Biochemist: The target is an antitermination protein from Enterobacteriaceae: MKKTKFKNLLPRTEAIASLEVGDSILLAPYNDGEYAREQASIKSAAVRKGMHVALKQVMAVIEGEVVQYMIRVTRIK

The starting nanobody, numbered sequentially along its chain, is: EVQLVESGGGLVQPGGSLRLSCAASGRTISTFSTAWFRQAPGQEREFVAGIGGSGGSKLYADSVRGRFTNSRDNSKNTLYLQMNSLRAEDTAVYYCAALRVRGVGVIVPGPNYDYWGQGTLVTVSS

Predicted complex (target, then binder):
Amino acid sequence: MKKTKFKNLLPRTEAIASLEVGDSILLAPYNDGEYAREQASIKSAAVRKGMHVALKQVMAVIEGEVVQYMIRVTRIK
Amino acid sequence: EVQLVESGGGLVQPGGSLRLSCAASGRTISTFSTAWFRQAPGQEREFVAGIGGSGGSKLYADSVRGRFTNSRDNSKNTLYLQMNSLRAEDTAVYYCAALRVRGVGVIVPGPNYDYWGQGTLVTVSS
């Protein structure tokens, strides 16, 4: 059994753009680890797409039992 | 939109087994993190078992490890929980839950899921 590293299925901008109103997607924080900066970047990307989003930090487990805090992005409008 | 419907709950003696099913509709669950939770009276919902996006990774609560096995059949868009060696403390309403994830192998052990079933009651009683 080999440890599988985390893989992104979509670029961040594309993942946000794919949201329907009322829907969410869980995004990994980027390498700097600063949730405030990541949250601001995500909100800015959503505004550029004409969207209103709500963000929530959630704890997740990645294969190989690495605990990581991630950002749940919910489209409001 | 995803709708989730649990089935398979019932009354069973200690040491017995049950298999729960969770049928998903509306969207395929292959890109979702999916999980089973349970809630006993007066308690918060408790993570039981999870499967990451693409179905490769699994996680179990310590209290059920070795006794419960979760699985997912993407062709039937259905989750399963095989519960063996049941104990009185396993008595609860069992819920399935789904959250769309960007990454493979991500499992959320907390209650931050978008979609929930209505629950199926499991009673373990001598």
């Amino acid at each position: 059994m080999k440890k599988t590293k985390f893989k992104n299925l979509l670029p961040r901008t594309e993942a946000i753009a794919s949201l329907e109103v009322g829907d969410s997607i869980l995004l990994a924080p980027y390498n700097d680890g600063e949730y405030a900066r990541e949250q601001a970047s995500i909100k800015s990307a959503a505004v550029r797409k004409g969207m209103h989003v709500a963000l929530k930090q959630v704890m997740a487990v990645i294969e190989g039992e690495v605990v990581q805090y991630m950002i749940r992005v919910t489209r409001i409008k | 939109e995803v709708q989730l419907v649990e089935s398979g709950g019932g009354l069973v003696q200690p040491g017995g087994s049950l298999r729960l099913s969770c049928a998903a509709s509306g969207r395929t669950i292959s890109t979702f993190s999916t999980a089973w939770f349970r809630q006993a009276p007066g308690q918060e919902r408790e993570f039981v078992a999870g499967i990451g996006g693409s179905g490769g990774s699994k996680l179990y609560a310590d209290s059920v490890r070795g006794r419960f096995t979760n699985s997912r059949d993407n062709s039937k868009n259905t989750l399963y929980l095989q519960m063996n060696s049941l104990r009185a403390e396993d008595t609860a309403v069992y819920y399935c839950a789904a959250l769309r994830v960007r990454g493979v192998g991500v499992i959320v052990p907390g209650p931050n899921y978008d979609y929930w079933g209505q629950g199926t009651l499991v009673t373990v009683s001598s």

Structural biologist: All structures and outcomes here are computed rather than measured, so real binding may differ.

Biochemist: The first trial puts G105E, I107L, P109Y and Y115R into the binder's CDR3. What happens?

Structural biologist: They are expected to reduce affinity greatly. In the parent sequence, G105 and I107 make backbone hydrogen bonds with target E63 and V61, P109 rests on target M59 and V61, and Y115 hydrogen-bonds to target D23. The variant has no reliable pose, so new contacts are unknown, but glutamate beside E63 could be repelled.

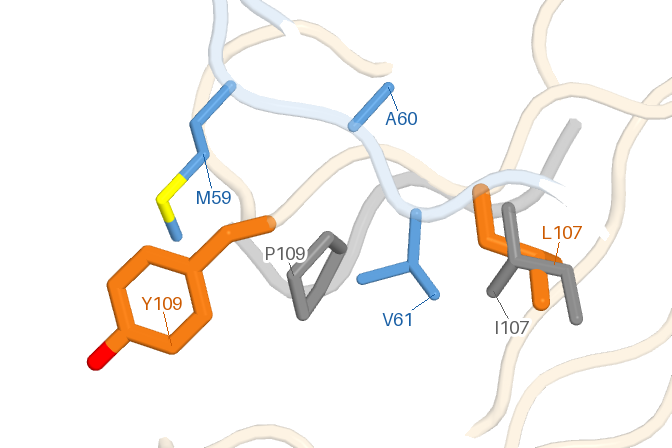
P109Y and I107L overlaid on the parent pose near target M59, A60 and V61, with old side chains gray, new ones orange and target residues blue. Only one of the repeated predictions is pictured each time, with dashes for its possible hydrogen bonds; the discussion ignores those that don't recur across predictions.

Biochemist: What about R100Q, V104R and N112F, also in CDR3?

Structural biologist: Expect reduced affinity. R100 hydrogen-bonds to target S18 and the L26 backbone, V104 touches target L9, and N112 hydrogen-bonds to target K56. The variant's placement is uncertain, though phenylalanine cannot make that bond to lysine.

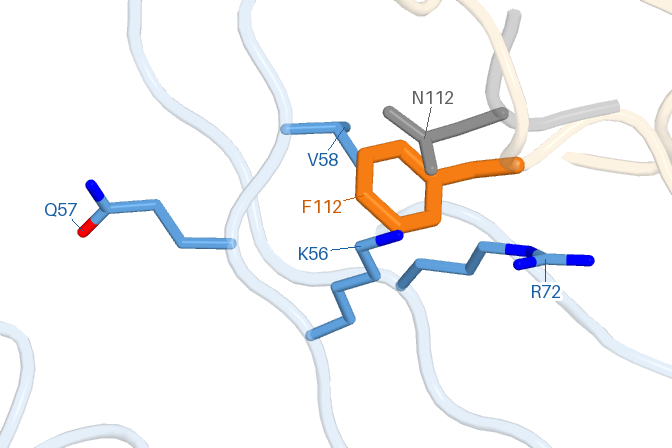
N112F overlaid on the parent pose near target K56, V58 and R72.

Biochemist: And L99P, G103T and D114N?

Structural biologist: A large drop in affinity is expected. L99 lies against target L26, G103 only grazes the target, and D114 forms a salt bridge with target R72. No dependable complex emerges. Asparagine removes the bridging charge and proline could distort the loop, so either might contribute.

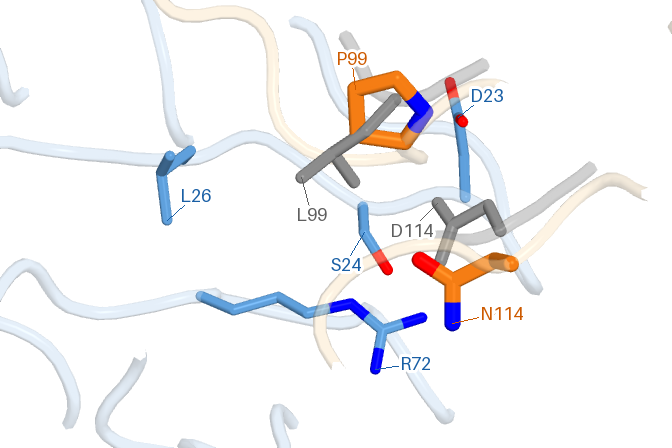
D114N and L99P overlaid on the parent pose near target S24, L26 and R72.

Biochemist: How does L59G in CDR2 fare with G103T and V104M?

Structural biologist: This set is expected to reduce affinity sharply. Glycine removes the side chain that covers target V61, while the other substitutions add bulk near target L9. Without a trustworthy pose, the cause stays open.

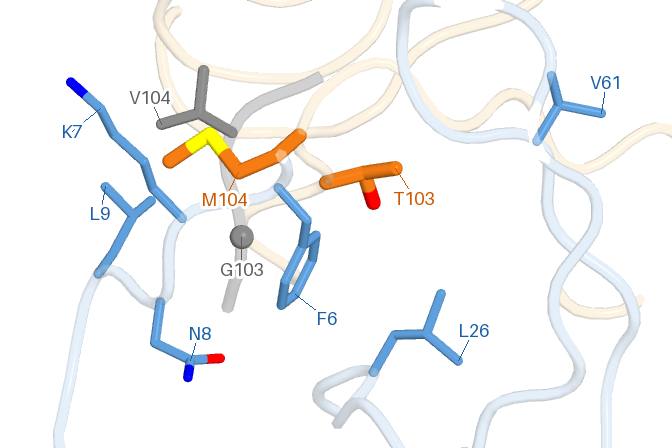
V104M and G103T overlaid on the parent pose near target F6, K7 and L9.

Biochemist: What do G105L and N112W do?

Structural biologist: They are expected to reduce affinity greatly, and the model cannot settle on a pose. Leucine may restrict the backbone where G105 bonds to target E63, and tryptophan is a bulky replacement for the small polar partner of target K56.

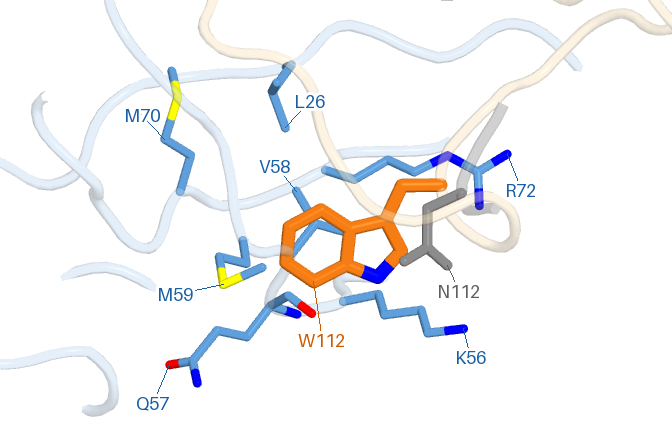
N112W overlaid on the parent pose near target K56, V58 and R72.

Biochemist: Next come R27K in CDR1 and Y115L in CDR3.

Structural biologist: Affinity is expected to fall. Both original residues engage target D23, R27 by a salt bridge and Y115 by a hydrogen bond. Lysine keeps the charge, but leucine has no hydroxyl, which may matter. The variant cannot be placed reliably.

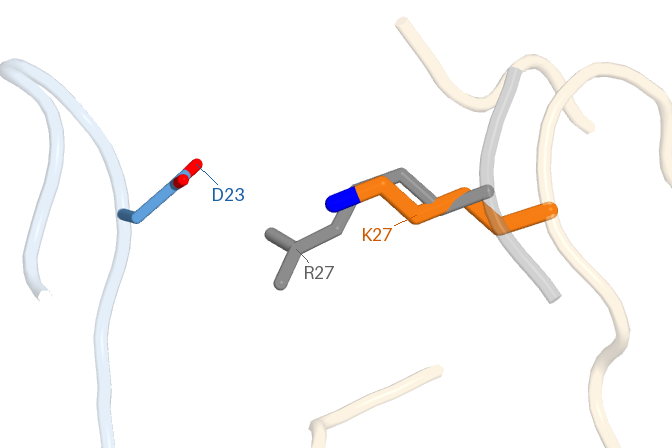
R27K with target D23.

Biochemist: What about L99F, R102D, G103D and G105A?

Structural biologist: Together they are expected to reduce affinity. L99 contacts target L26, while R102 leans on target I25 and bonds to the L26 backbone. The new pose is unresolved, but two carboxylates seem poorly suited to this largely nonpolar patch.

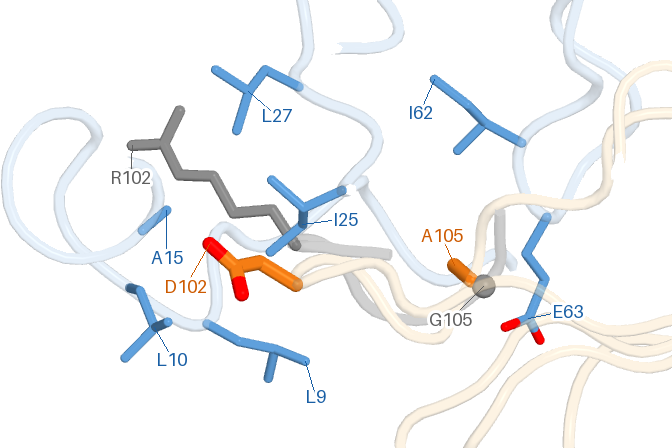
R102D and G105A overlaid on the parent pose near target I25, I62 and E63.

Biochemist: And R100N, R102H, V106E and D114S?

Structural biologist: Again, reduced affinity is expected, with no convincing pose. R100 and R102 both contact target I25 in the parent. V106E puts charge where valine meets target F6 and M70, and D114S forfeits the bridge to target R72. Any of these could be costly.

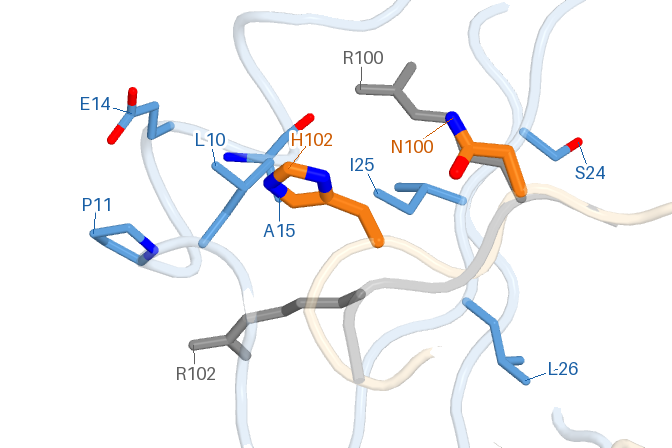
R102H and R100N overlaid on the parent pose near target A15, I25 and L26.

Biochemist: How about S57Y in CDR2 with R102L?

Structural biologist: The pair is expected to enhance affinity and becomes the parent sequence. Serine touches only target E63, whereas tyrosine also reaches I62 and hydrogen-bonds to the E65 backbone. L102 nestles among target L10, A15 and I25, and its backbone bonds to L9 instead of L26. Leucine plausibly suits those nonpolar neighbours, though the credit cannot be divided.

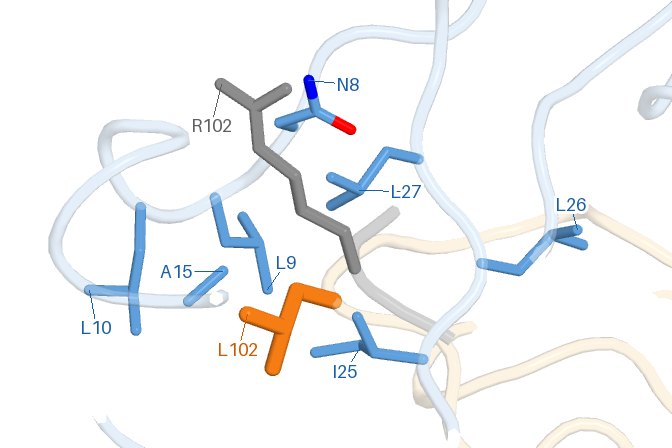
R102L with target L9, L10, A15 and I25.

Biochemist: What follows from R27Y and V101W?

Structural biologist: A steep reduction in affinity is expected. Tyrosine cannot keep R27's salt bridge with target D23, and tryptophan may be too large where V101 meets target F6 and L26. Both are inferences, since the variant lacks a reliable pose.

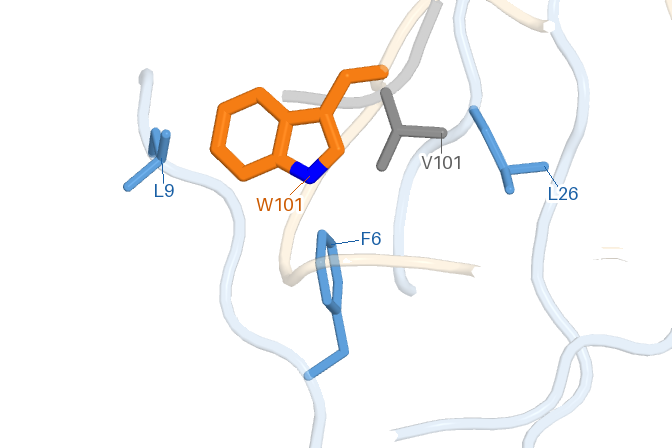
V101W overlaid on the parent pose near target F6, L9 and L26.

Biochemist: And L59P, L102V and D114E?

Structural biologist: These are expected to reduce affinity greatly, leaving the pose undetermined. Proline may disturb the backbone where L59 meets target V61. Valine has less reach toward target L10, A15 and I25, and the longer glutamate may misalign the contacts with target S24 and R72.

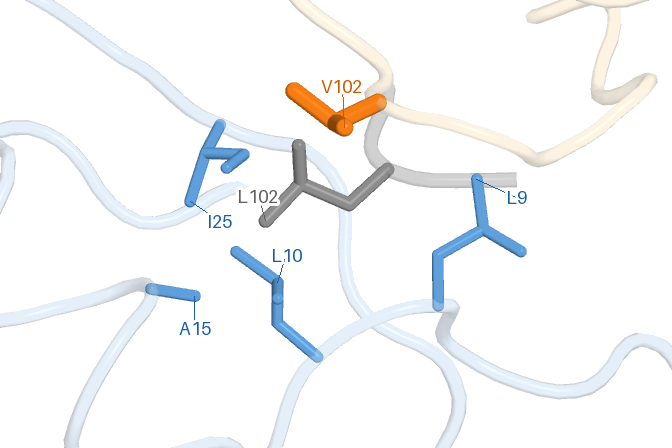
L102V overlaid on the parent pose near target L10, A15 and I25.

Biochemist: What about G103W with V104M?

Structural biologist: They are expected to reduce affinity. Both positions scarcely touch the target in the parent. Now W103 lies against target F6, A28 and M70, and M104 against K7 and L9, while binder V106 loses F6. The added contacts do not explain the decline.

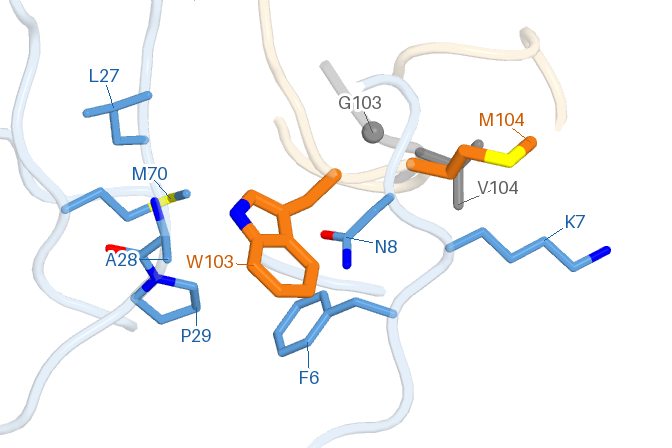
G103W and V104M with target F6, K7, A28 and M70.

Biochemist: And G103N with N112D?

Structural biologist: Enhanced affinity is expected, and both are carried forward. Where glycine makes only glancing contact, N103 meets target F6 and M70 and hydrogen-bonds to N8 and the A28 backbone. D112 stays against target V58 and turns the hydrogen bond with K56 into a salt bridge. Either gain may outweigh binder L102 losing target A15 and V106 losing F6.

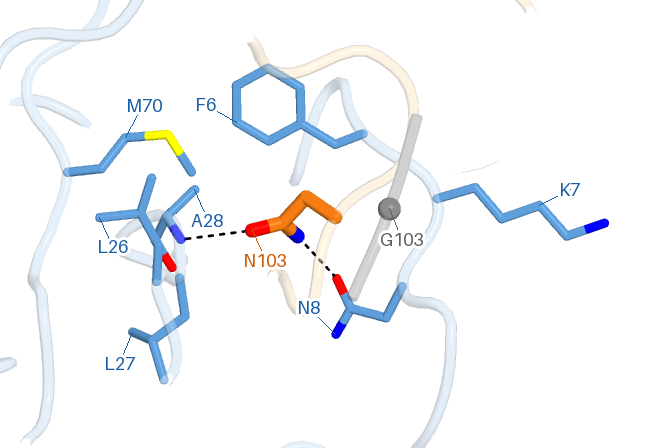
G103N with target F6, N8, A28 and M70.

Biochemist: Now S33I in CDR1, G53R and L59Y in CDR2, and P109V in CDR3?

Structural biologist: This combination is expected to enhance affinity and becomes the parent sequence. Positions 33 and 53 make no lasting target contact before or after. Y59 keeps target V61 and trades E65 for V67. V109 also reaches V67 and forms a backbone hydrogen bond with target M59, perhaps because valine has the amide hydrogen that proline lacks.

The pose also shifts. Binder R100 replaces R27 as the partner of target D23, while L102 and N103 now bond to the backbones of target S24 and L26. No single substitution can take the credit.

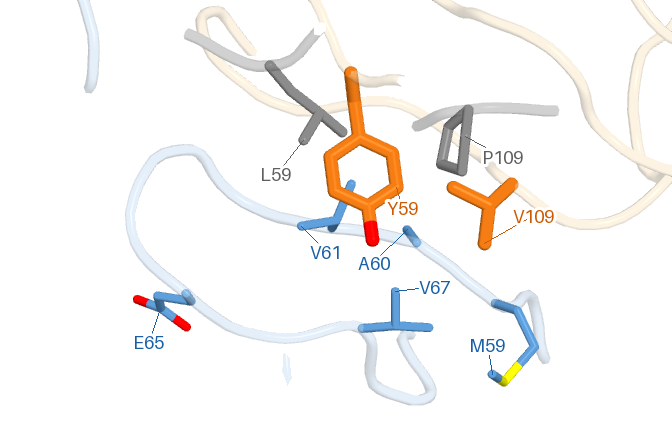
P109V and L59Y with target M59, V61, E65 and V67.

Biochemist: What do Y57S, L102T and I107V do?

Structural biologist: They are expected to reduce affinity. Y57 spans target V61, I62 and E63, whereas serine just brushes E63. T102 adds a hydrogen bond to the target S24 backbone but loses leucine's contact with L19 and I25. V107 keeps the bond to target V61, though binder G110 loses its bond to M59. Reduced nonpolar contact is a plausible cause.

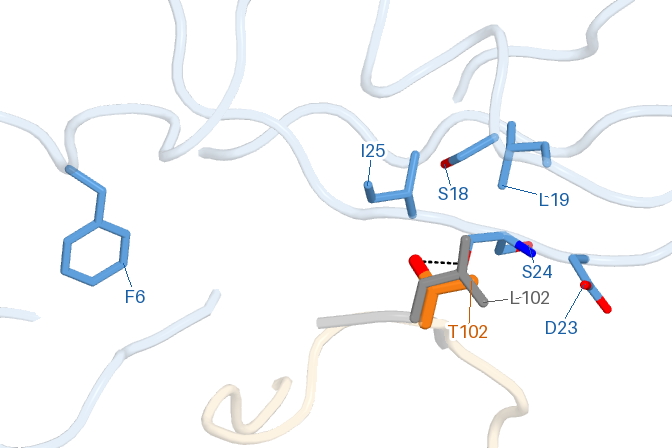
L102T with target L19, S24 and I25.

Biochemist: How about G52S in CDR2, with R100A and N103T?

Structural biologist: Affinity is expected to improve, so all three join the parent sequence. Position 52 has no stable target contact either way. A100 gives up the salt bridge with target D23, but its backbone bonds to R72. T103, like asparagine, lies on target L26 and bonds to its backbone. Binder V101 and V108 gain contact with target L26 and V58, suggesting a better-seated loop. Threonine at 103 also appears in two earlier sets predicted to bind more weakly, so context seems to matter.

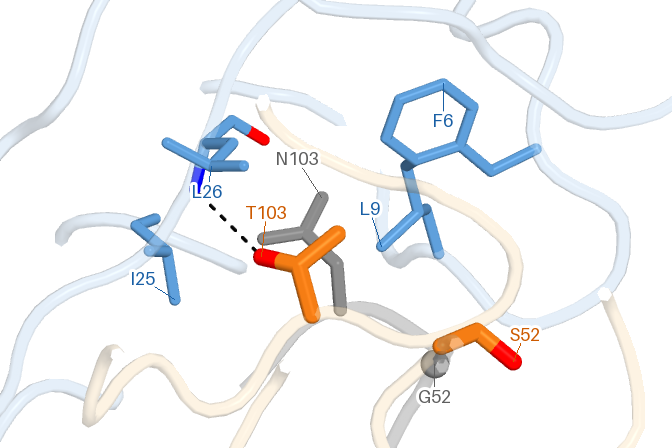
N103T and G52S with target F6, L9, I25 and L26.

Biochemist: And Y57S, Y59L and T103D?

Structural biologist: Affinity is expected to fall sharply. S57 again loses target V61 and I62, L59 keeps V61 but loses V67, and binder V106 slips off I62. D103 retains threonine's contacts with target L26, although charge may be unwelcome there. Both trials containing Y57S decline, which suggests the ring matters without isolating it.

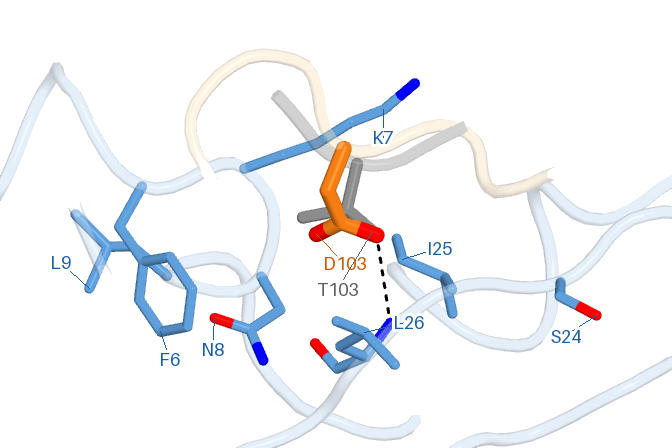
T103D with target S24, I25 and L26.

Biochemist: What about A100D, G105E and I107Y?

Structural biologist: They are expected to reduce affinity greatly. The original residues bond through their backbones to target R72, E63 and V61, respectively. The variant has no dependable pose, but glutamate near E63 and a bulky ring near V61 could disrupt that pairing.

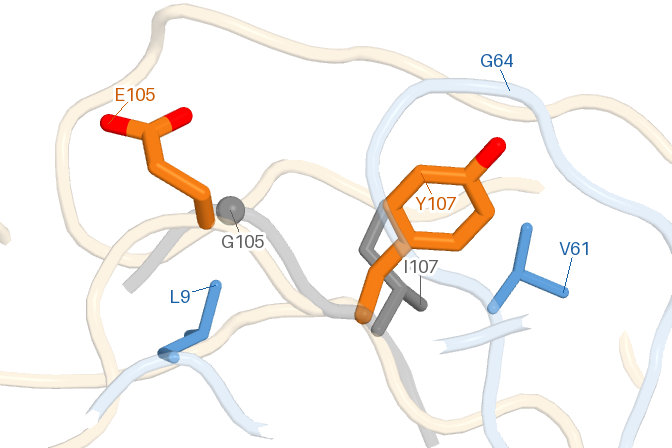
I107Y and G105E overlaid on the parent pose near target L9, V61 and G64.

Biochemist: Which design comes out best overall?

Structural biologist: The one carrying S33I, G52S, G53R, S57Y, L59Y, R100A, R102L, G103T, P109V and N112D. It has a confidently predicted interface and is expected to bind far more tightly than the start: EVQLVESGGGLVQPGGSLRLSCAASGRTISTFITAWFRQAPGQEREFVAGISRSGGYKYYADSVRGRFTNSRDNSKNTLYLQMNSLRAEDTAVYYCAALAVLTVGVIVVGPDYDYWGQGTLVTVSS

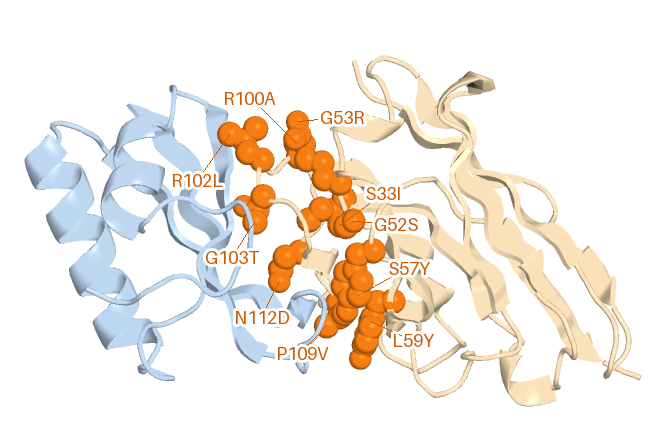
The final complex, with the target pale blue, the binder pale orange and side chains that differ from the start as orange spheres.

Biochemist: So what does this target want from a binder?

Structural biologist: The predictions favor a CDR3 that hydrogen-bonds to the backbone along the target's strands. Binder G105, I107, V109 and G110 pair with target E63, V61 and M59, while L102 and T103 engage target S24 and L26. Position 109 seems to suit a residue with a free backbone amide, and 100 can be as small as alanine.

Around those bonds, they favor moderate-sized nonpolar side chains: binder V101, L102, V106 and V108 cover target I25, L26, V58, I62 and M70. In CDR2, tyrosines at 57 and 59 cover target V61, I62 and V67. Aspartates at binder 112 and 114 complement target K56 and R72.

They disfavor replacing binder G105 or D114, putting large aromatics at 101, 103, 107 or 112, adding acids at 102, 103 or 106, and shrinking Y57 or L102. Every trial combines substitutions, so these preferences are inferred from groups of changes.